Side-chain replacements in a nanobody against an archaeal flavodoxin domain

The nanobody covered a patch of loops and helices where aromatic side chains lay beside positively charged arginines. This surface belonged to a flavodoxin domain-containing protein from Candidatus Heimdallarchaeota archaeon. Every structure and effect described here was computed, not measured.

Target sequence: MKVWIVHDSQLGNGEKLAKTLGKTFEKDMEVNIGHVKKIDPAKVVADSPDIVVVGAAVRAFMTSFASKKWIRQLHKELQKANKAIKFGVTFLTHVMKEEWIQGRGKRLNKLLRKSPTIVNTYSECLYGKVVAPEGPFEDNVLGDVEKHAAEIHKLSKKK

Starting nanobody: QVQLVESGGGLVQAGGSLRLSCAASGRGFIVFAMGWFRQAPGKERESVAAIYWDDGETHYADSVKGRFTISRDNSKNTVYLQMNSLKPEDTAVYYCAASILNLYEGGDPELYWGQGTQVTVSS

In silico complex, binder last:
């Protein structure tokens, strides 16, 4: 099985969260991690991953436009290729109170979930609250991400 | 190129009300969200309230819920903060903030700040 994880990390937080997810998947999957500005969605479609993970930073109250644009282009490329990805996951990194950005996380997850290209997504966006823009993550954030990664890994193995 | 123009601060007795306004002016920009932050002497700047431009979703700090109301006028790129039942603890410099995409430069929205306005609540 193959996993592609893309993020828009500028200060390393998104990359660190992506690597945390990747450690769980590496046990029996090929894991690829890249930046949304460097990885063309067409390359990901050609690679035919079983799981796609898209991370976005929340900056100035808003979910990364680069990550949202990347998702929209991914769907276009999947449609052109007549392909689908079995399972999708989203995550946000942010400095705000989680309650203030949960609506943005739900929207990002909904943007990734689209019939027929990516019909199934993890039930929730993952949240990586940092203490300051440069980090670190708040206590228990990465531990909670590891727990979610294990659950995602189980779900991805079901028919 | 875009400026935030604030009004409405001042001195008020405890239990009183104030209404803050902030307009984004200029050319070549799109507003995605606006909100209010405050900073009391010796404290960190903290978020007070925010409103999203697309769906009008609002958020409040716990300390102001039920007393403050944020609202918007999208056609004027203006945000308002109605502050009722004011307490001495609300004394701070209040800053307007806006998530703005500068169409000349592209990219993601950036956070723009007003100059701040003093709100003083006497007991």
């Amino acid at each position: 099985m193959k996993v592609w994880i893309v993020h828009d990390s500028q200060l390393g937080n998104g990359e660190k969260l992506a690597k945390t997810l990747g450690k769980t998947f590496e046990k029996d999957m090929e894991v690829n991690i890249g930046h949304v500005k460097k990885i063309d969605p067409a390359k990901v479609v050609a690679d035919s991953p079983d799981i796609v993970v898209v991370g976005a930073a929340v900056r100035a109250f808003m979910t990364s436009f680069a990550s949202k644009k990347w998702i929209r282009q991914l769907h276009k490329e999947l449609q052109k290729a007549n392909k689908a990805i079995k399972f999708g996951v989203t995550f946000l990194t942010h400095v705000m109170k989680e309650e203030w950005i949960q609506g943005r996380g739900k929207r990002l997850n909904k943007l990734l979930r689209k019939s027929p290209t990516i019909v199934n997504t993890y039930s929730e966006c993952l949240y990586g609250k940092v203490v300051a823009p440069e980090g670190p993550f708040e206590d228990n954030v990465l531990g909670d991400v590891e727990k979610h990664a294990a659950e995602i890994h189980k779900l991805s193995k079901k028919k | 190129q875009v400026q935030l123009v604030e009004s409405g601060g001042g001195l008020v007795q405890a239990g009183g009300s104030l209404r803050l306004s902030c307009a984004a002016s200029g050319r070549g920009f799109i507003v995605f969200a606006m909100g209010w932050f405050r900073q009391a002497p010796g404290k960190e700047r903290e978020s007070v309230a925010a409103i999203y431009w697309d769906d009008g979703e609002t958020h409040y700090a716990d300390s102001v819920k039920g007393r403050f109301t944020i609202s918007r006028d999208n056609s004027k790129n203006t945000v308002y903060l109605q502050m009722n039942s004011l307490k001495p603890e609300d004394t701070a410099v209040y800053y307007c903030a806006a998530s703005i995409l500068n169409l000349y430069e592209g990219g993601d929205p950036e956070l723009y700040w007003g100059q701040g306005t003093q709100v003083t609540v006497s007991s």

Numbering runs sequentially along each chain, without an antibody scheme. At the outset, the binder's three CDR loops and its framework surrounded target F61, while CDR2 also reached target W100, R104 and R107. Each mutant was made from the current lead, initially this starting nanobody, and compared with it.

The replacement Y52F reduced predicted binding. In CDR2, the tyrosine had hydrogen-bonded to the backbone of target F61 and W100. Phenylalanine still lay against target F61, M62 and R104, but lacked the hydroxyl for those bonds. The binder's salt bridges to the arginines also rearranged, with a net loss. The missing polar contacts may explain the decline, and the lead was unchanged.

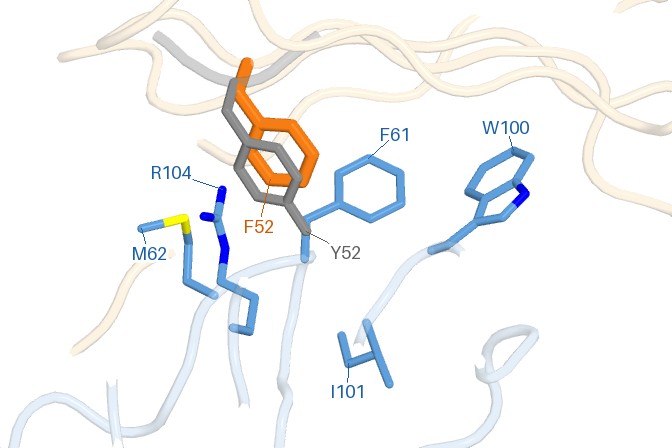
Y52F near target F61, M62, W100 and R104, with the old side chain gray, the new one orange and target residues blue. Dashes in these pictures mark polar contacts in a single prediction; the discussion ignores those that don't recur across predictions.

Under L111V, computed affinity moved sharply downward. The CDR3 leucine had rested on target A60 and F61, and the mutant could not be placed reliably on the target. Valine is shorter and branches nearer the backbone, so it may have fitted this spot poorly.

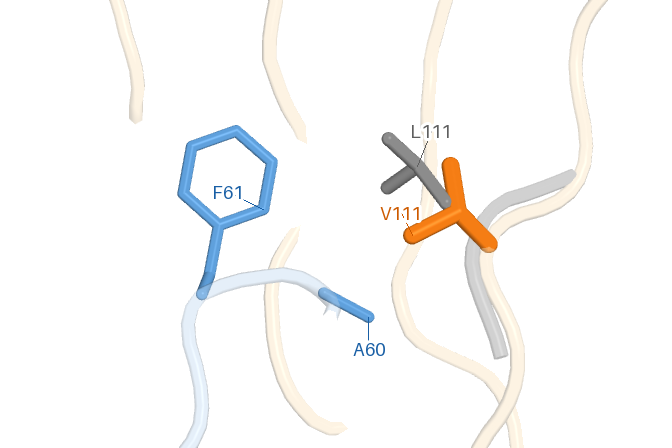
L111V laid onto the lead's pose, beside target A60 and F61.

Together, F32Y, Y52F and D108E yielded a binder predicted to grip the target more firmly. In CDR1, Y32 kept the old ring's contacts with target M62 and F65. In CDR3, the longer E108 gave up a salt bridge to target R59, but packed against target S64 and F65 and added a hydrogen bond to the backbone of A66 alongside the one to F65. F52 again lacked its hydrogen bonds, and binder D54 and D55 each lost a salt bridge. Since Y52F alone had been unfavorable, the gain probably involved one or both of its companions. All three were carried forward in the new lead.

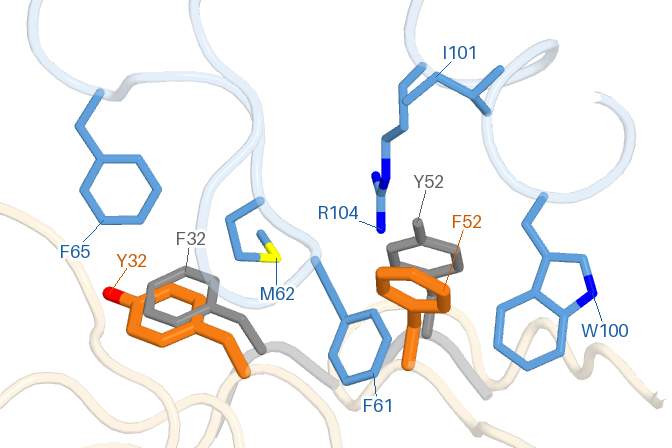
Y52F and F32Y among target F61, M62, F65, W100 and R104.

With S99R, the binder was expected to bind far worse. This small CDR3 serine had touched target A60 and hydrogen-bonded to its backbone. No dependable pose emerged with arginine, whose long, charged side chain probably could not be accommodated there.

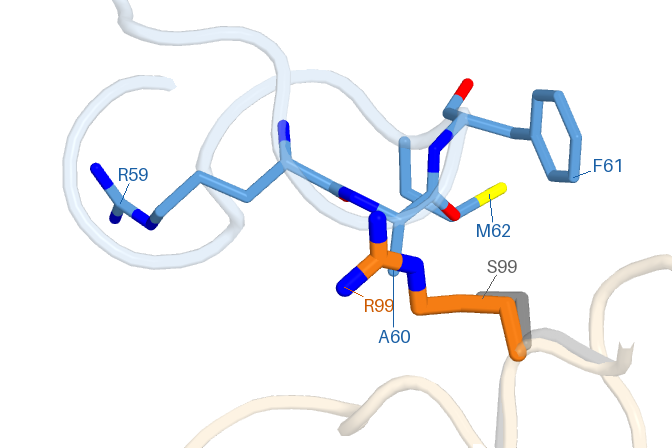
S99R laid onto the lead's pose, near target R59, A60, F61 and M62.

Under Y32D, predicted affinity went down steeply, and the model found no convincing arrangement of the complex. Aspartate removed the ring that had covered target M62 and F65 and offered a charge to these nonpolar residues, a likely mismatch.

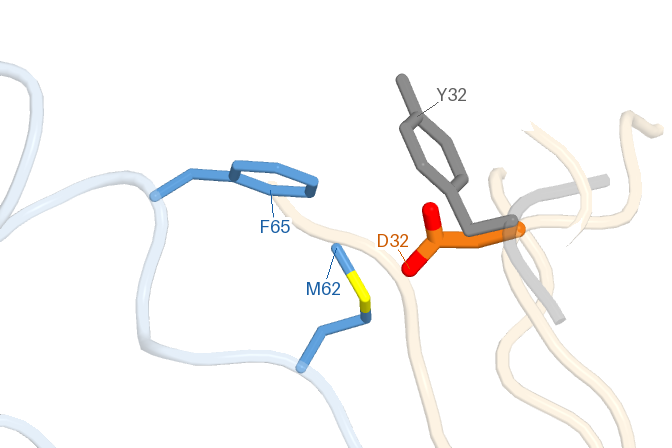
Y32D beside target M62 and F65.

Modelled binding after A50L, F52W and P109I was greatly reduced. In the lead, binder A50 had touched target W100, F52 had met target F61, M62 and R104, and P109 had met target M62 and F65. All three replacements added bulk, so crowding was plausible, but the pose was too uncertain to locate it.

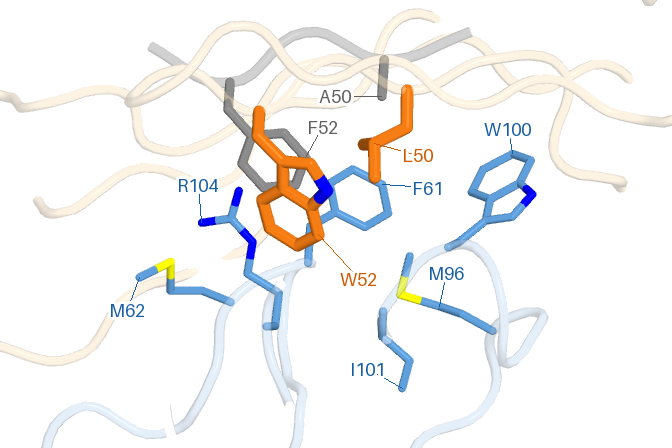
F52W and A50L near target F61, M62, W100 and R104.

Under Y32F, P109E and L111T, computed affinity dropped a long way, and no reliable pose remained. Y32F merely restored the starting residue. The other two put polar groups where CDR3 had made nonpolar contacts with target A60, F61, M62 and F65, making them the likelier causes, though neither was tested alone.

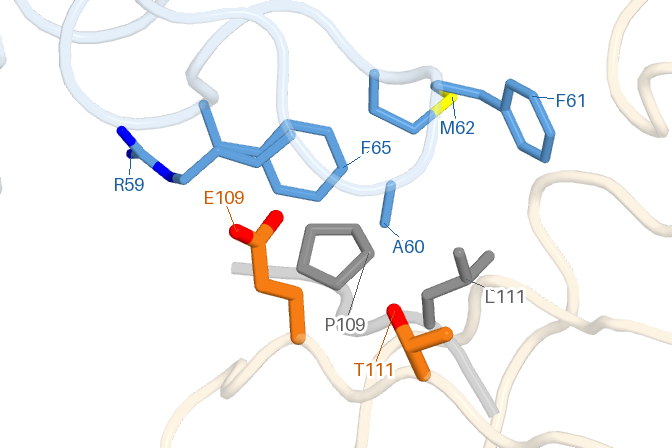
P109E and L111T laid onto the lead's pose, near target A60, F61, M62 and F65.

A33G gave a binder with a firmer predicted grip. The CDR1 alanine had pressed on target F61, whereas glycine hardly reached it. Binder S99 now contacted that ring, and the salt bridges from binder D54 to target R107 and from D55 to target R104 returned, although binder F52 lost touch with target M62. Removing a methyl group may have let the binder settle better around the ring. This mutant became the current lead.

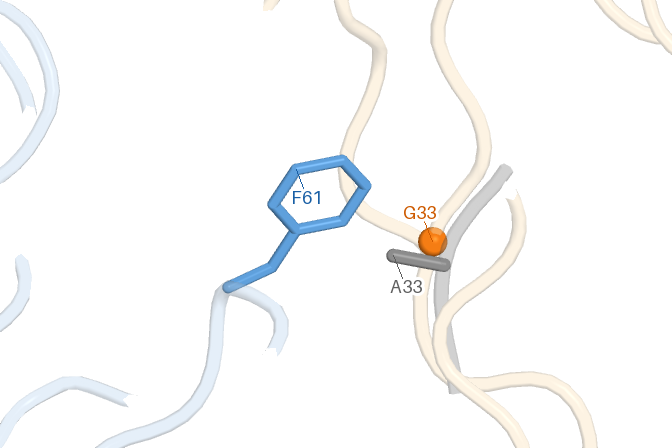
A33G beside target F61.

With D54S, L101I and L111I, the mutant was predicted to bind much worse and had no trustworthy pose. Serine removed a CDR2 charge that had paired with target R104 and R107. The isoleucines changed the branching at binder 101, which only grazed target F65, and at 111, against target A60 and F61. Lost charge or altered shape could have been responsible.

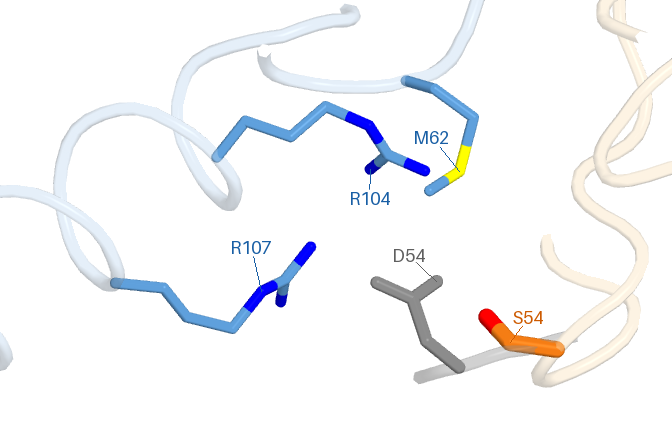
D54S near target M62, R104 and R107.

Under F52V, D55E and E108Y, expected affinity fell heavily. Valine removed the ring lying on target F61 and R104, glutamate lengthened an acid paired with both arginines, and tyrosine displaced the side chain fitted against target S64 and F65. The binder's position became uncertain, and the effects could not be separated.

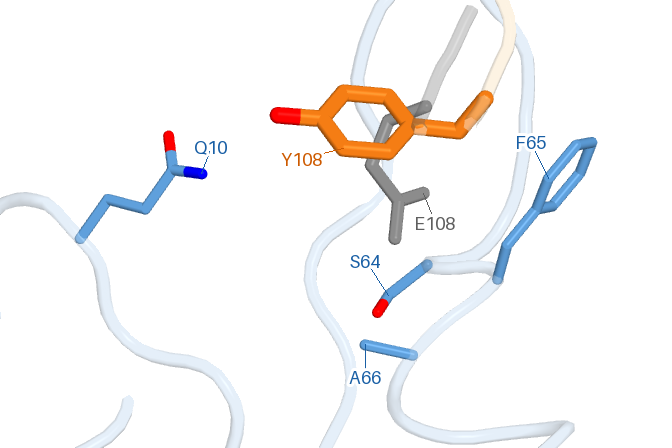
E108Y laid onto the lead's pose, near target Q10, S64, F65 and A66.

Predicted binding after F52L, D54M and D55A was far weaker, with no credible complex to inspect. Besides losing its ring at 52, CDR2 lost both aspartates facing target R104 and R107. Methionine and alanine cannot form salt bridges, which probably contributed.

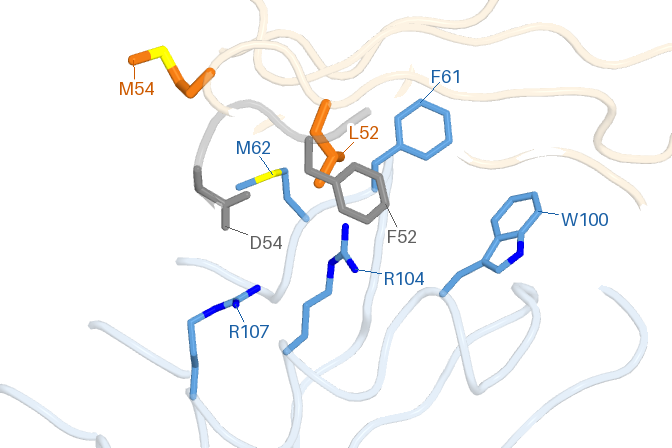
F52L and D54M near target F61, M62, W100, R104 and R107.

Under D55T, G107S and L111Y, modelled affinity moved far downward. Threonine lost the salt bridges of binder D55 and scarcely reached target R107, from which binder D54 also disengaged. Binder S107, like the glycine, only brushed target F65, and Y111 still contacted target A60 and F61. The clearest change was in charge pairing, though the larger ring may also have mattered.

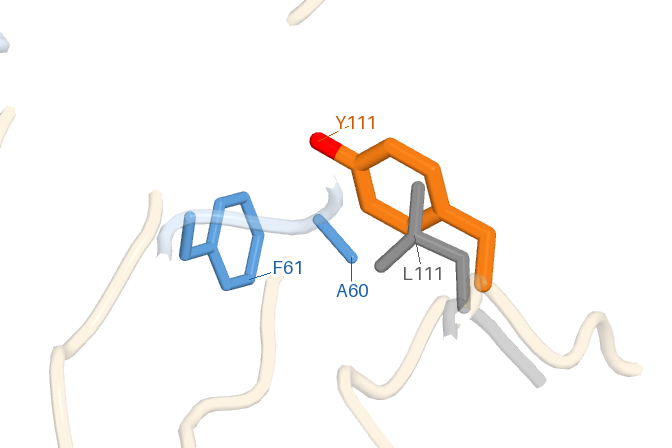
L111Y beside target A60 and F61.

D54W produced a binder predicted to hold the target much less firmly, and its pose was unresolved. A bulky neutral ring replaced the acid paired with target R104 and R107. This single replacement supported a need for aspartate here, whether for its charge, its small size or both.

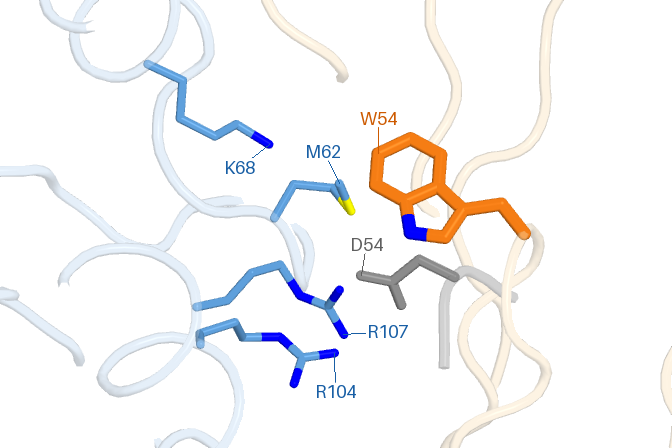
D54W near target M62, K68, R104 and R107.

With G33V, the binder was expected to bind worse. Valine restored direct packing on target F61, but binder D54 lost both its salt bridges and D55 lost the one to target R104. Glycine had now outperformed both alanine and valine, suggesting that a side chain here shifted CDR2 away from its best fit with the arginines.

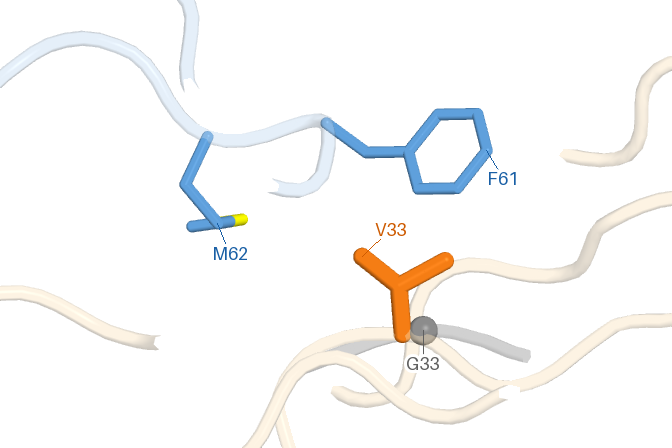
G33V beside target F61 and M62.

Under E110K, predicted affinity held roughly steady. Both side chains made only marginal contact with target A60, which probably explained why CDR3 tolerated a charge reversal here. The lead kept its glutamate.

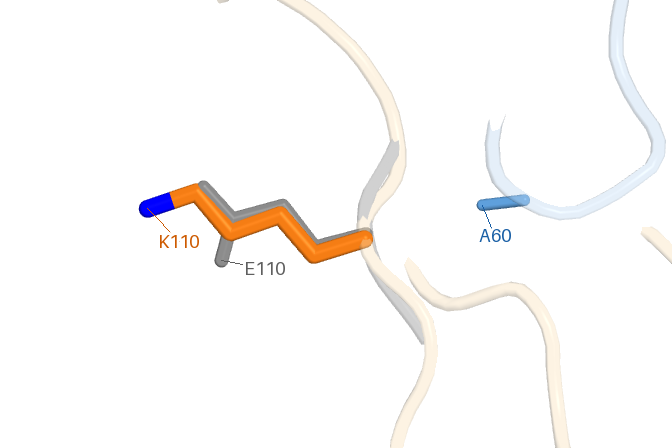
E110K beside target A60.

Computed binding after H59M was strongly reduced. Methionine still lay against target W100 but could not reproduce the CDR2 histidine's hydrogen bond to its backbone. Binder D54 and D55 also lost their salt bridges to target R104, so the histidine may have helped hold the loop in place.

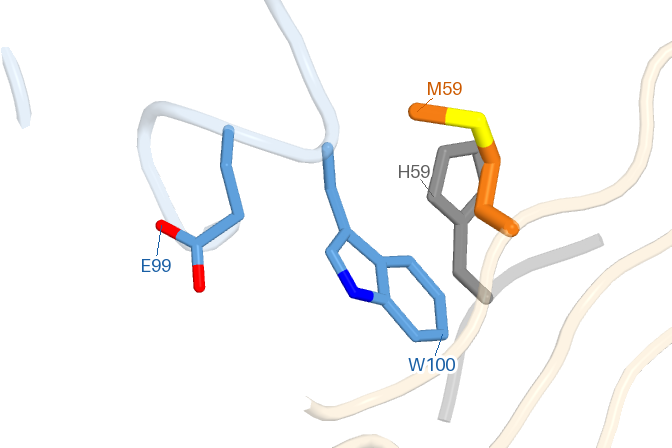
H59M beside target E99 and W100.

The best design was therefore the lead carrying F32Y, A33G, Y52F and D108E. Its predicted binding was far better than that of the starting nanobody, although the modelled interface was only moderately certain.

Final nanobody: QVQLVESGGGLVQAGGSLRLSCAASGRGFIVYGMGWFRQAPGKERESVAAIFWDDGETHYADSVKGRFTISRDNSKNTVYLQMNSLKPEDTAVYYCAASILNLYEGGEPELYWGQGTQVTVSS

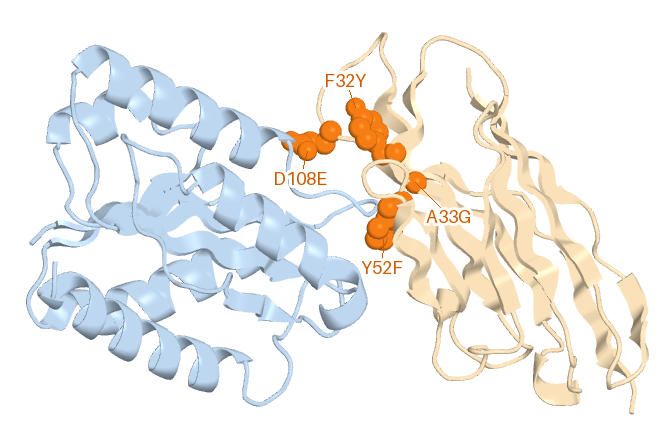
The final complex, with the target pale blue, the binder pale orange and side chains that differ from the start as orange spheres.

For this target, the predictions favored close nonpolar packing flanked by well-placed polar groups. Around target A60 and F61, they favored binder L111, a small hydrogen-bonding S99 and glycine at 33, with aromatic residues at binder 37 and 52 contacting the F61 ring. Target M62 and F65 were best covered by an aromatic residue at binder 32 together with P109. Binder E108 reached the target backbone at F65 and A66, though its benefit was seen only in combination. Target W100 suited the hydrogen bond from binder H59, and target R104 and R107 suited aspartates at binder 54 and 55. The predictions argued against adding bulk at binder 33 or 99, shortening L111, placing charge against the nonpolar patch, or removing the CDR2 acids.